The target is a sulfotransferase domain-containing protein from Caulobacter.

Target sequence: MIVWLASFPRSGNTLLRSVLRGVFGLETFSKYEPAGSPSMDQRLTDLIGVTKYEGDFGAFSTAAREADDLSIIKTHDGPEGLDKAIYVVRDGLVATDSYRHYRTATEGRQVSWLEVLAADRPFDNWSLHLDAWRPLERPETLLVRYEDLVGAPEAEIARIAAFLGRPALARWVDPWETVNSIGPNFFRRGKADRPASITSDEAEAFMALHGEWMGRLGY

Starting minibinder sequence: MEKEIKEIFEELLSRYDGPKTKEEFQDLVIQLVIEKSEKEGLDLELLFGNFMAEFMEDIISLLRKFVDTQEEAEEGLEQIVLLFDAIFERN

In silico complex, binder last:
Amino acid sequence: MIVWLASFPRSGNTLLRSVLRGVFGLETFSKYEPAGSPSMDQRLTDLIGVTKYEGDFGAFSTAAREADDLSIIKTHDGPEGLDKAIYVVRDGLVATDSYRHYRTATEGRQVSWLEVLAADRPFDNWSLHLDAWRPLERPETLLVRYEDLVGAPEAEIARIAAFLGRPALARWVDPWETVNSIGPNFFRRGKADRPASITSDEAEAFMALHGEWMGRLGY
Amino acid sequence: MEKEIKEIFEELLSRYDGPKTKEEFQDLVIQLVIEKSEKEGLDLELLFGNFMAEFMEDIISLLRKFVDTQEEAEEGLEQIVLLFDAIFERN
């Protein structure tokens, strides 16, 4: 049985994976992390509960869908059929700005605001991703707001437990405090707040293209 | 921003003899970016993005001290990005 862990990039998927590991004892796969791919530091891998799949993803996902066992699989792609999903959403302005910087880092070049703001694929465009998933209407889909998970984790954990039919096995303890207490102080919490570096013109351009979903989601 | 990312890279070079493993070198890179962000009051994601856009190939070259192949050095750079991804996706 598959439960997709679906989000536009930079929307708090890693936080939710950490909750699934720490509270529910559930490890997660990523569509983008086959066996043999680069791994994070083992301390982070243990806290997030990363599991890597063998072989071709298409073969893996077909077998996982047919199996009795639960497989939770991270994706930033559009929906694949009718499987259950947890859809994680974050303030679109924050997520889109974060995605610009992420792509700038990974592509080794400056990625412009327009490239992320007006991309023509769901993977790269916050509103198109929401259009594809329809998380407010899609059956067997739990919408989780990143901001609620940060601000009221116990309430969101109860919703996740009911949705999965799985008990919370432990209290939520923020794993980043544990990592920072052991090693160098390089693991930082960001803020849910909008970064000061986003200009008024950039915010206005974002709202012109994404304002409908911002309003529907209460952002 | 050009000044700040150049200062990070210069500090990295000045401390390059300190790390004994790939992991210690990766930790140093992350530490220096975070420290610069705090010192200058800069958005961490913006600073990391600009640093990597300028210095990605240089960091891969520096990783060669700690690994045997170019492929391993490139994987080491990807691991730096994955560590920052984990930090940023929480936020």
């Amino acid at each position: 049985m598959i439960v997709w862990l679906a989000s536009f990039p930079r929307s708090g998927n890693t936080l939710l994976r950490s909750v699934l590991r720490g509270v529910f004892g559930l490890e997660t796969f990523s569509k983008y992390e086959p066996a043999g791919s680069p791994s994070m530091d083992q301390r982070l891998t243990d806290l997030i509960g990363v599991t890597k799949y063998e072989g071709d993803f298409g073969a893996f996902s077909t077998a996982a869908r047919e199996a009795d066992d639960l497989s939770i699989i991270k994706t930033h792609d559009g929906p694949e059929g009718l499987d259950k999903a947890i859809y994680v959403v974050r303030d679109g302005l924050v997520a889109t700005d974060s995605y610009r910087h992420y792509r700038t880092a990974t592509e080794g070049r400056q990625v412009s605001w327009l490239e992320v703001l007006a991309a023509d694929r769901p993977f790269d465009n916050w509103s198109l991703h929401l259009d594809a998933w329809r998380p407010l209407e899609r059956p067997e889909t739990l919408l989780v707001r990143y901001e609620d998970l940060v601000g009221a984790p116990e309430a969101e954990i109860a919703r996740i437990a009911a949705f999965l039919g799985r008990p919370a096995l432990a209290r939520w303890v923020d794993p980043w405090e544990t990592v920072n207490s052991i090693g160098p102080n390089f693991f930082r919490r960001g803020k849910a707040d909008r970064p000061a570096s986003i200009t008024s013109d950039e915010a206005e351009a974002f709202m012109a293209l994404h304002g409908e979903w911002m309003g529907r989601l209460g952002y | 921003m050009e000044k700040e990312i150049k200062e990070i890279f210069e500090e990295l070079l000045s401390r390059y003899d300190g790390p004994k493993t790939k992991e210690e070198f990766q930790d140093l890179v992350i530490q220096l970016v975070i420290e610069k962000s705090e010192k200058e009051g800069l958005d961490l994601e913006l600073l990391f993005g600009n640093f990597m856009a300028e210095f990605m190939e240089d960091i891969i070259s520096l990783l060669r001290k700690f690994v045997d192949t170019q492929e391993e050095a490139e994987e080491g750079l990807e691991q730096i990005v994955l560590l920052f991804d984990a930090i940023f996706e929480r936020n």

Every structure and every effect on binding described here comes from computation, with no experiment behind it.

The first variant changes the binder's aspartate 85 to phenylalanine, and the edit is predicted to be very harmful. In the starting design, Asp85 sits on helix 4, forms a salt bridge with the target's Arg10 and rests against its Tyr102. With phenylalanine there, the binder cannot be placed reliably on the target. A plausible reading is that this particular design cannot spare the charge pair. The starting sequence remains the current lead.

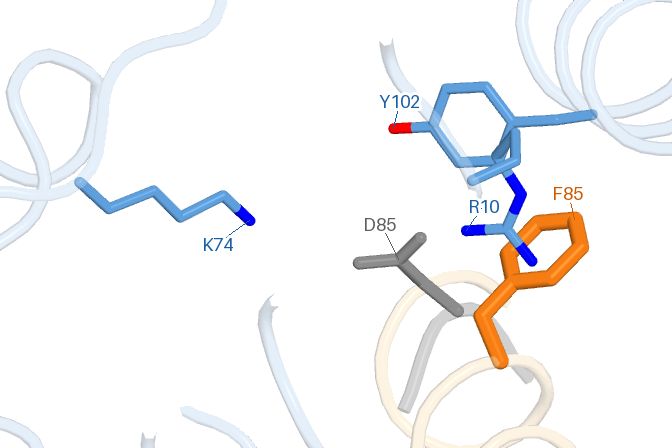
Aspartate 85 to phenylalanine, overlaid on the starting pose, with the old side chain in gray, the new one in orange, and the target's Arg10, Lys74 and Tyr102 in blue. The close-ups each come from a single predicted structure, whose polar contacts are dashed; the text goes by what most predictions agree on, which may be fewer bonds.

Changing leucine 46 to aspartate together with asparagine 91 to arginine is predicted to be harmful, though with some doubt. Position 46, on helix 3, touches the target's His101 with either side chain. At the binder's tail, Arg91 keeps a backbone hydrogen bond to the target's Tyr146 but loses the bonds that asparagine makes to the target's Arg90 and Gly190. The looser tail could be responsible, as could the new charge at 46. Neither edit is kept.

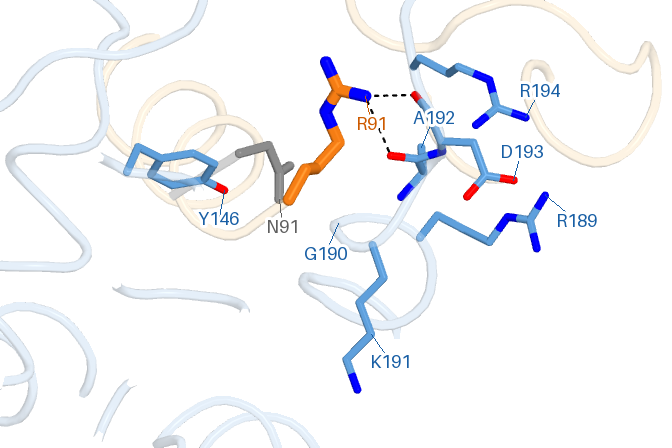
Asparagine 91 to arginine, near the target's Tyr146 and its stretch from Arg189 to Arg194.

The next variant pairs glutamate 38 to aspartate with glutamate 89 to lysine, and is predicted to be harmful. On helix 2, the shorter Asp38 still forms a salt bridge with the target's Arg188. On helix 4, Glu89 lies against the target's Arg10, and the lysine that replaces it touches the target's Thr14 while bringing a positive charge close to that arginine. Repulsion is the likelier explanation, although the edits are not tested separately.

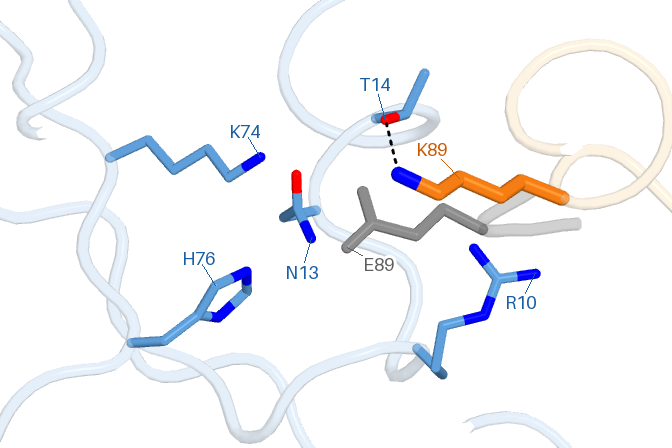
Glutamate 89 to lysine, among target residues including Arg10, Asn13 and Thr14.

Isoleucine 34 to methionine is predicted to be harmless, leaving binding about where it was. Ile34, on helix 2, lies against the target's Phe186 and Arg188. Methionine keeps only the phenylalanine contact, and the salt bridge from the binder's Glu38 to that arginine also disappears. This suggests that a hydrophobic neighbor for the aromatic ring is enough here, and that the salt bridge adds little. With nothing gained, the current lead stands.

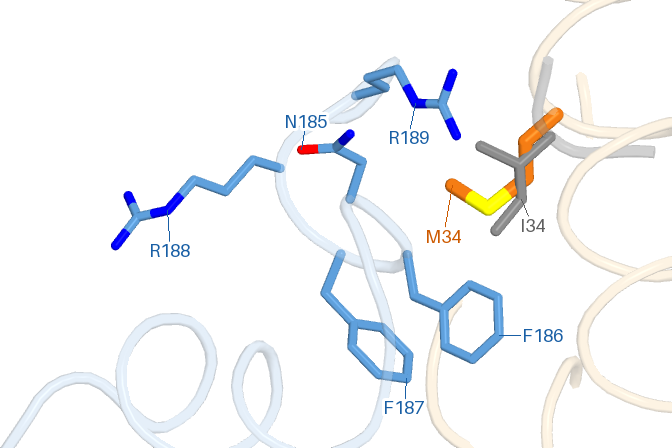
Isoleucine 34 to methionine, beside the target loop from Asn185 to Arg189.

A single edit in helix 4, phenylalanine 84 to proline, is predicted to be severely harmful. Phe84 only grazes the target's Arg10, yet the variant has no dependable bound structure. The cause probably lies within the binder: proline lacks the backbone hydrogen that a helix needs for its bonding pattern, and a kink here could displace the neighbors that face the target.

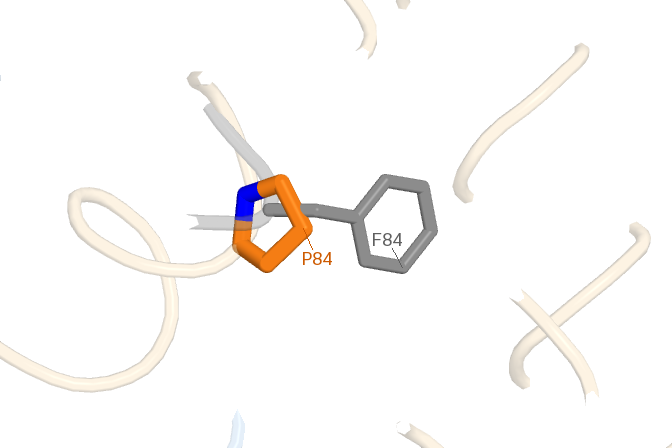
Phenylalanine 84 to proline, overlaid on the current lead's pose, with no target residue near enough to draw.

Combining glutamate 38 to arginine with phenylalanine 84 to proline is also predicted to be very harmful. Again no credible complex emerges. Arginine at 38 would swap a salt bridge to the target's Arg188 for a pair of like charges, but the proline alone already does comparable damage, so the variant says little about that reversal.

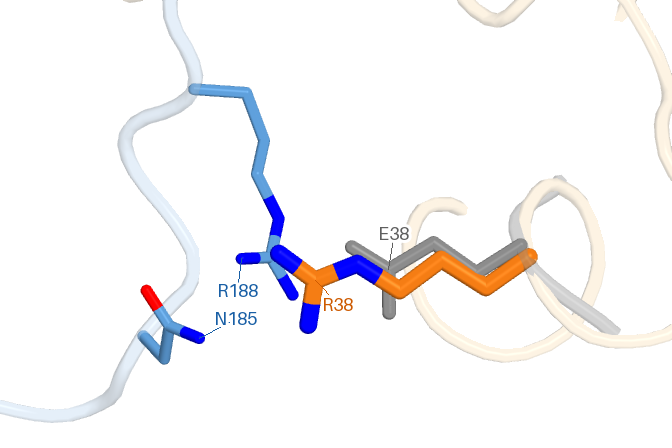
Glutamate 38 to arginine, overlaid on the current lead's pose near the target's Asn185 and Arg188.

On helix 3, alanine 53 to tyrosine is predicted to be strongly harmful. Ala53 tucks its methyl group against Arg109, in a loop of the target, while the tyrosine variant finds no convincing way to dock. The helix seems to approach this loop too closely to leave room for an aromatic ring.

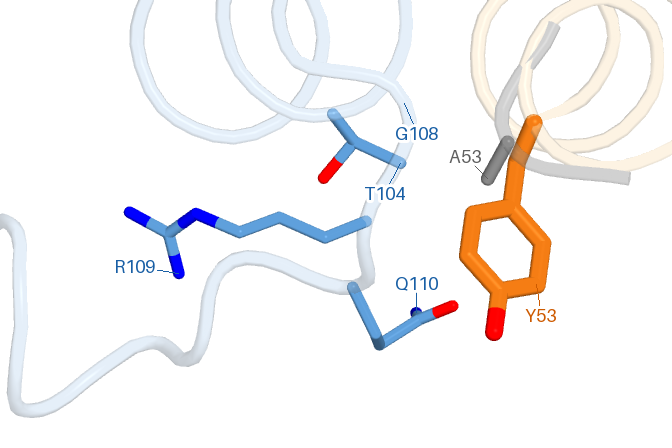
Alanine 53 to tyrosine, with the target's Thr104, Gly108, Arg109 and Gln110.

Glutamate 45 to asparagine, made alongside glutamate 75 to serine, is predicted to be harmless. Glu45, on helix 3, forms a salt bridge with the target's Arg10 and a hydrogen bond to its Ser98. Asparagine hydrogen bonds to both and stays against the target's His101, so a neutral polar group appears able to do the job. On helix 4, Ser75 gives up most of the contact with the target's Pro38, at no evident cost. The variant offers no advantage and is set aside.

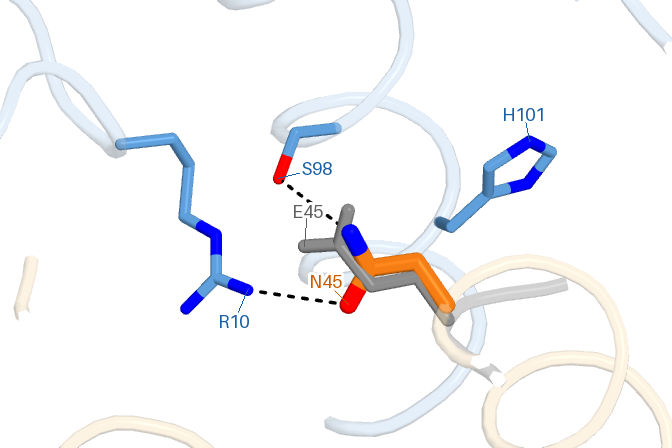
Glutamate 45 to asparagine, with the target's Arg10, Ser98 and His101.

The pairing of methionine 52 to glutamate with arginine 90 to tyrosine is predicted to be very harmful. In the current lead, Met52 on helix 3 covers the target's Ala105. The binder's Arg90, at the end of helix 4, lies along the target's Leu15 and Trp176 and pairs with its Asp174. The variant yields no trustworthy arrangement to compare. Burying a charge beside an alanine could be costly, and a rigid ring may fit poorly at 90, but the blame cannot be divided.

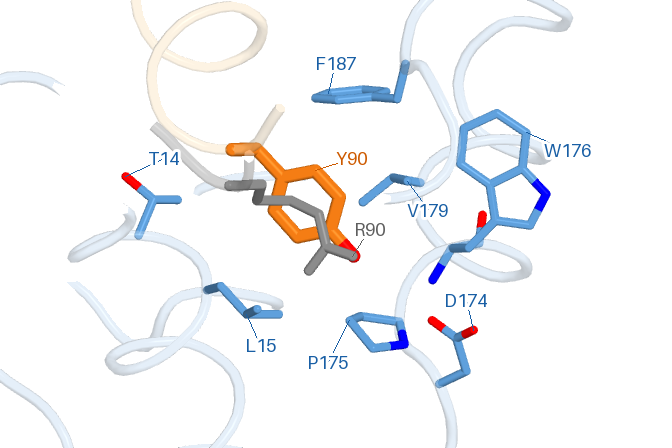
Arginine 90 to tyrosine, among target residues including Leu15, Asp174 and Trp176.

Aspartate 43 to leucine is predicted to be highly harmful. Asp43 sits in the loop before helix 3, close to the like-charged Asp97 of the target, so removing its charge might look attractive. Yet the leucine variant has no reliable placement, and the contacts do not explain why. One possibility is that aspartate helps shape the start of the helix, as it often does in proteins.

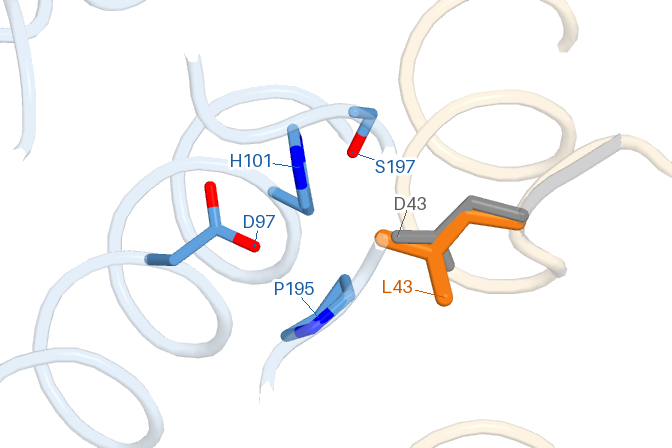
Aspartate 43 to leucine, overlaid on the current lead's pose beside the target's Asp97, His101, Pro195 and Ser197.

Changing the binder's arginine 90 to methionine is predicted to be helpful. The arginine has a salt bridge to the target's Asp174, but it also sits among hydrophobic residues and near the target's positive Arg189. Methionine settles instead against the target's Thr14, Leu47 and Pro175. Nearby, the binder's Phe88 meets the target's Arg10, and the binder's Glu89 gains a hydrogen bond to the target backbone at Ser11. A flexible, uncharged chain seems to suit this largely nonpolar patch, and the variant becomes the current lead.

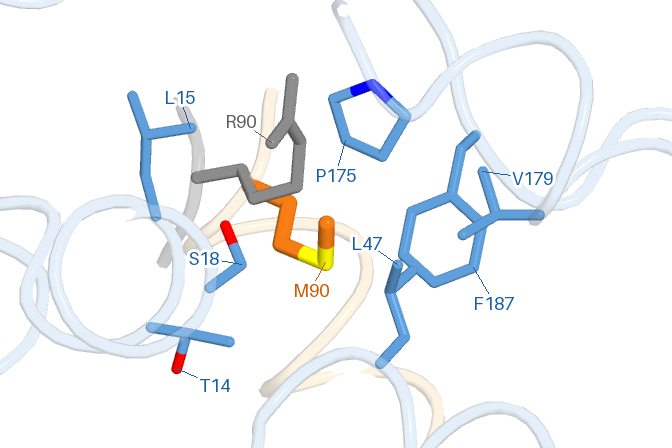
Arginine 90 to methionine, among target residues including Thr14, Leu15, Leu47 and Pro175.

With Met90 carried forward, glutamate 75 to aspartate is predicted to be harmless. Both acids touch the target's Pro38, and small losses elsewhere, such as the contact between the binder's Leu83 and the target's Met40, make little apparent difference. As the earlier serine also suggests, position 75 looks tolerant. The current lead keeps its glutamate.

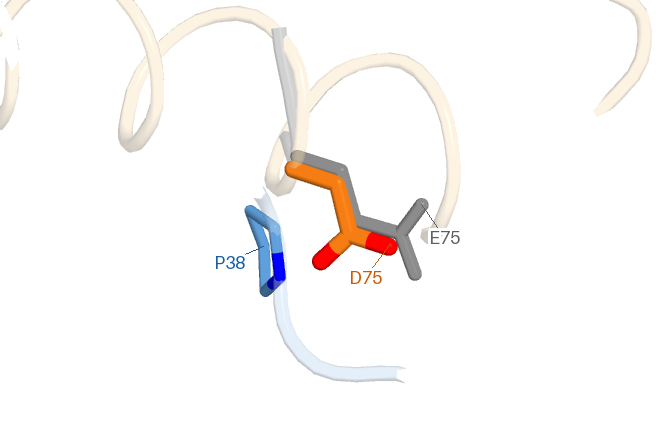
Glutamate 75 to aspartate, next to the target's Pro38.

Two edits on helix 4, leucine 82 to aspartate and isoleucine 87 to leucine, are together predicted to be neutral. Position 82 shifts from the target's Pro38 to its Met40, while position 87 keeps the target's Phe186 and lets go of its Phe187. The binder's Asp27 gains a salt bridge with the target's Arg43, but the binder's Glu78 loses touch with that same proline. The gains and losses may simply cancel, and the variant is not adopted.

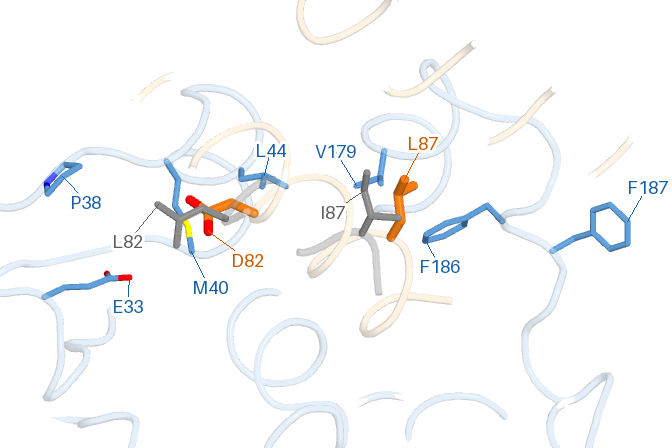
Leucine 82 to aspartate and isoleucine 87 to leucine, with target residues including Pro38, Met40, Phe186 and Phe187.

Alanine 53 to histidine is predicted to be very harmful. Histidine keeps the contact with the target's Arg109 and adds one with its Gln110, but the binder's Met56, a turn further along helix 3, comes away from the target's Thr106 and Gly108. The larger side chain appears to prop the helix off the surface. A residue can touch more of the target while the interface as a whole suffers.

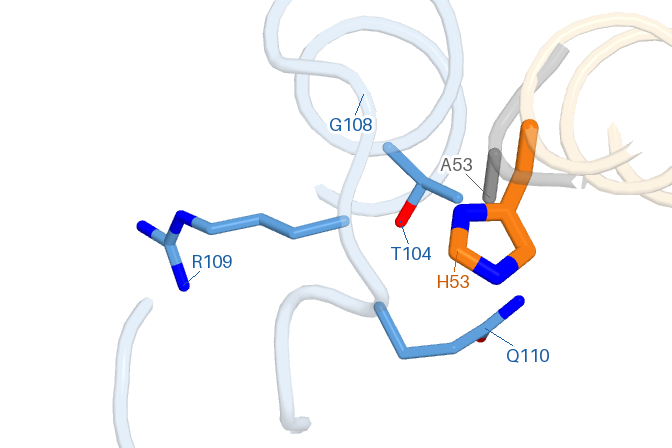
Alanine 53 to histidine, beside the target's Thr104, Gly108, Arg109 and Gln110.

At the same position, alanine 53 to tryptophan is predicted to be severely harmful. Where alanine fits against the target's Arg109, the largest side chain of all leaves the binder without a well-defined bound position. Tyrosine, histidine and tryptophan differ in polarity but are all bulky, which points to lack of space as the common problem. Ala53 stays.

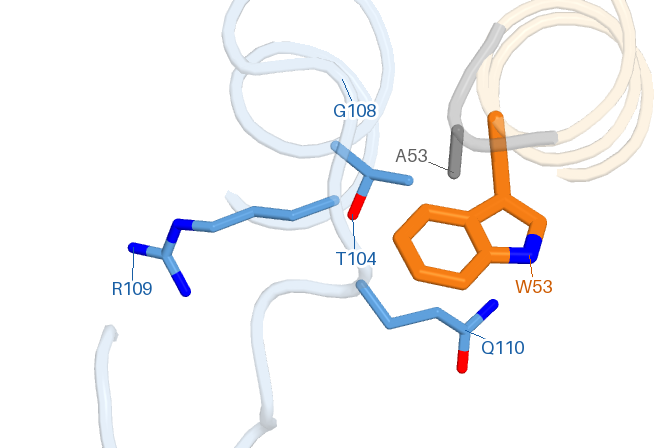
Alanine 53 to tryptophan, with the target's Thr104 and its loop from Gly108 to Gln110.

For methionine 52 to asparagine, the predicted effect is strongly harmful. Met52 offers a long nonpolar surface to the target's Ala105, and with the short, polar asparagine the complex can no longer be modelled with confidence. The earlier variant carrying glutamate here fares similarly, albeit with a second edit. Both are consistent with a need for hydrophobic packing at 52.

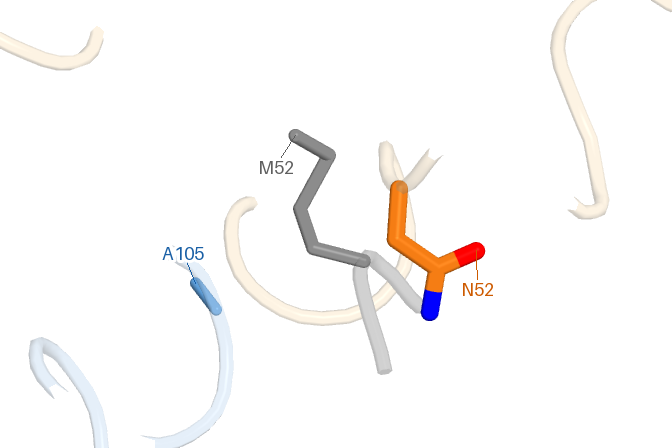
Methionine 52 to asparagine, opposite the target's Ala105.

Leucine 77 to tyrosine, combined with leucine 82 to aspartate, is predicted to be helpful. Leu77, on helix 4, has no consistent contact with the target, whereas tyrosine reaches across to hydrogen bond with the target backbone at Ala105. Asp82 leaves the target's Pro38 and only brushes its Leu44 and Tyr102. The binder's Ala53 now also meets the target's Thr104 and Gly108, and the binder's Asp27 again pairs with the target's Arg43. Since the other variant with Asp82 is neutral, the tyrosine is a tempting explanation, but neither edit is tested alone. Both pass into the current lead.

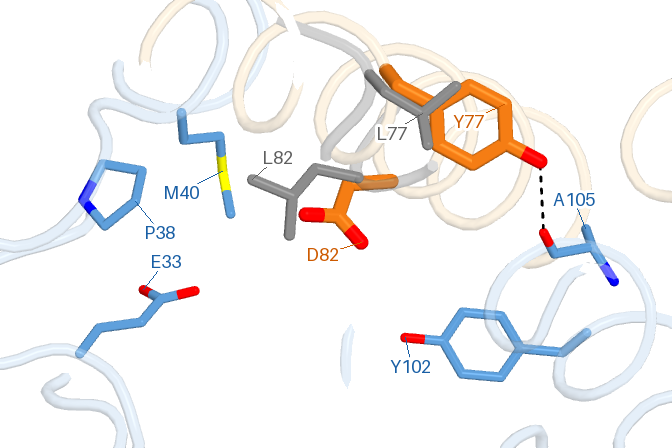
Leucine 77 to tyrosine and leucine 82 to aspartate, with target residues including Pro38, Met40, Tyr102 and Ala105.

Made in this new background, aspartate 85 to phenylalanine is predicted to be helpful. Asp85's salt bridge with the target's Arg10 goes, but Phe85 lies against the target's Arg10, His101 and Tyr102, and its backbone hydrogen bonds to the arginine. The binder's other acids change roles: Glu89 now forms the salt bridge with that arginine, Glu45 gives its own up, and Asp82 hydrogen bonds to the target's Tyr102. This variant becomes the current lead.

The very same edit is predicted to be very harmful in the starting design, so its effect depends on some combination of Tyr77, Asp82 and Met90. Perhaps they seat helix 4 so that the ring fits while Glu89 takes over the charge pairing.

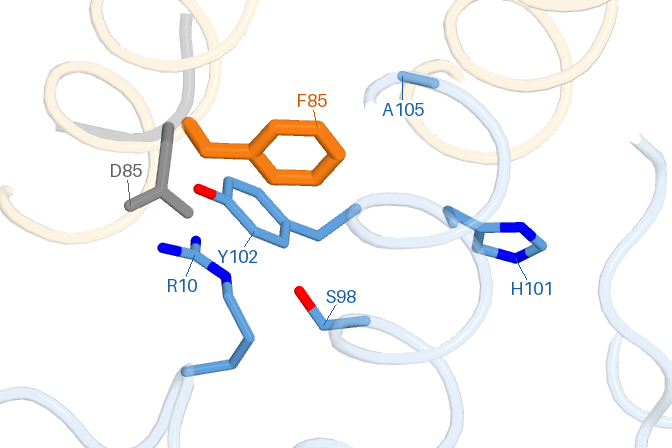
Aspartate 85 to phenylalanine, with the target's Arg10, Ser98, His101, Tyr102 and Ala105.

That variant is the best design overall. It differs from the start by Tyr77, Asp82, Phe85 and Met90, has a confidently modelled interface, and ranks far higher in predicted binding.

Final sequence: MEKEIKEIFEELLSRYDGPKTKEEFQDLVIQLVIEKSEKEGLDLELLFGNFMAEFMEDIISLLRKFVDTQEEAEEGYEQIVDLFFAIFEMN

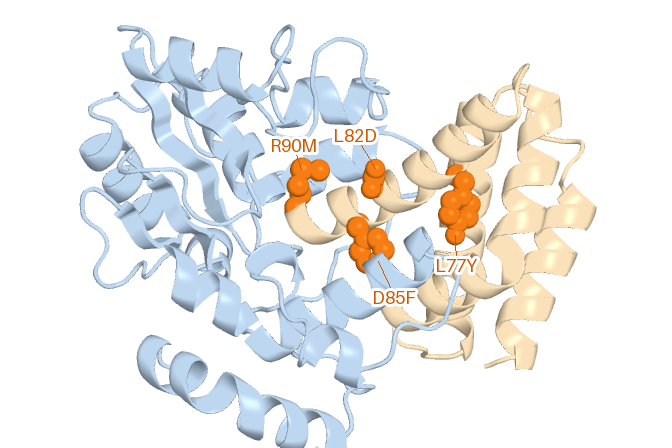
The whole final complex, with the target in pale blue, the binder in pale orange, and the side chains that differ from the start as orange spheres.

Against this target, the predictions favor an interface carried mainly by binder helices 3 and 4. On helix 4, they prefer a flexible hydrophobic residue at 90, facing the target's Thr14, Leu15, Leu47 and Val179, and an acid at 89 for the target's Arg10. Tyr77 and Asp82 are favored as a pair, and in the final model they hydrogen bond to the target's Ala105 backbone and Tyr102, respectively. Phenylalanine at 85 is favored with those residues in place, while the starting background prefers aspartate.

On helix 3, the predictions favor methionine at 52 over the target's Ala105, a small residue at 53 beside its Gly108 and Arg109, and a hydrogen-bonding side chain at 45. Binder positions 34 and 75 are more forgiving, with either isoleucine or methionine serving at 34. The things to avoid in the binder are bulk at 53, a polar residue at 52, proline within helix 4, leucine in place of the loop's Asp43 and, probably, a positive charge at 89 next to the target's Arg10.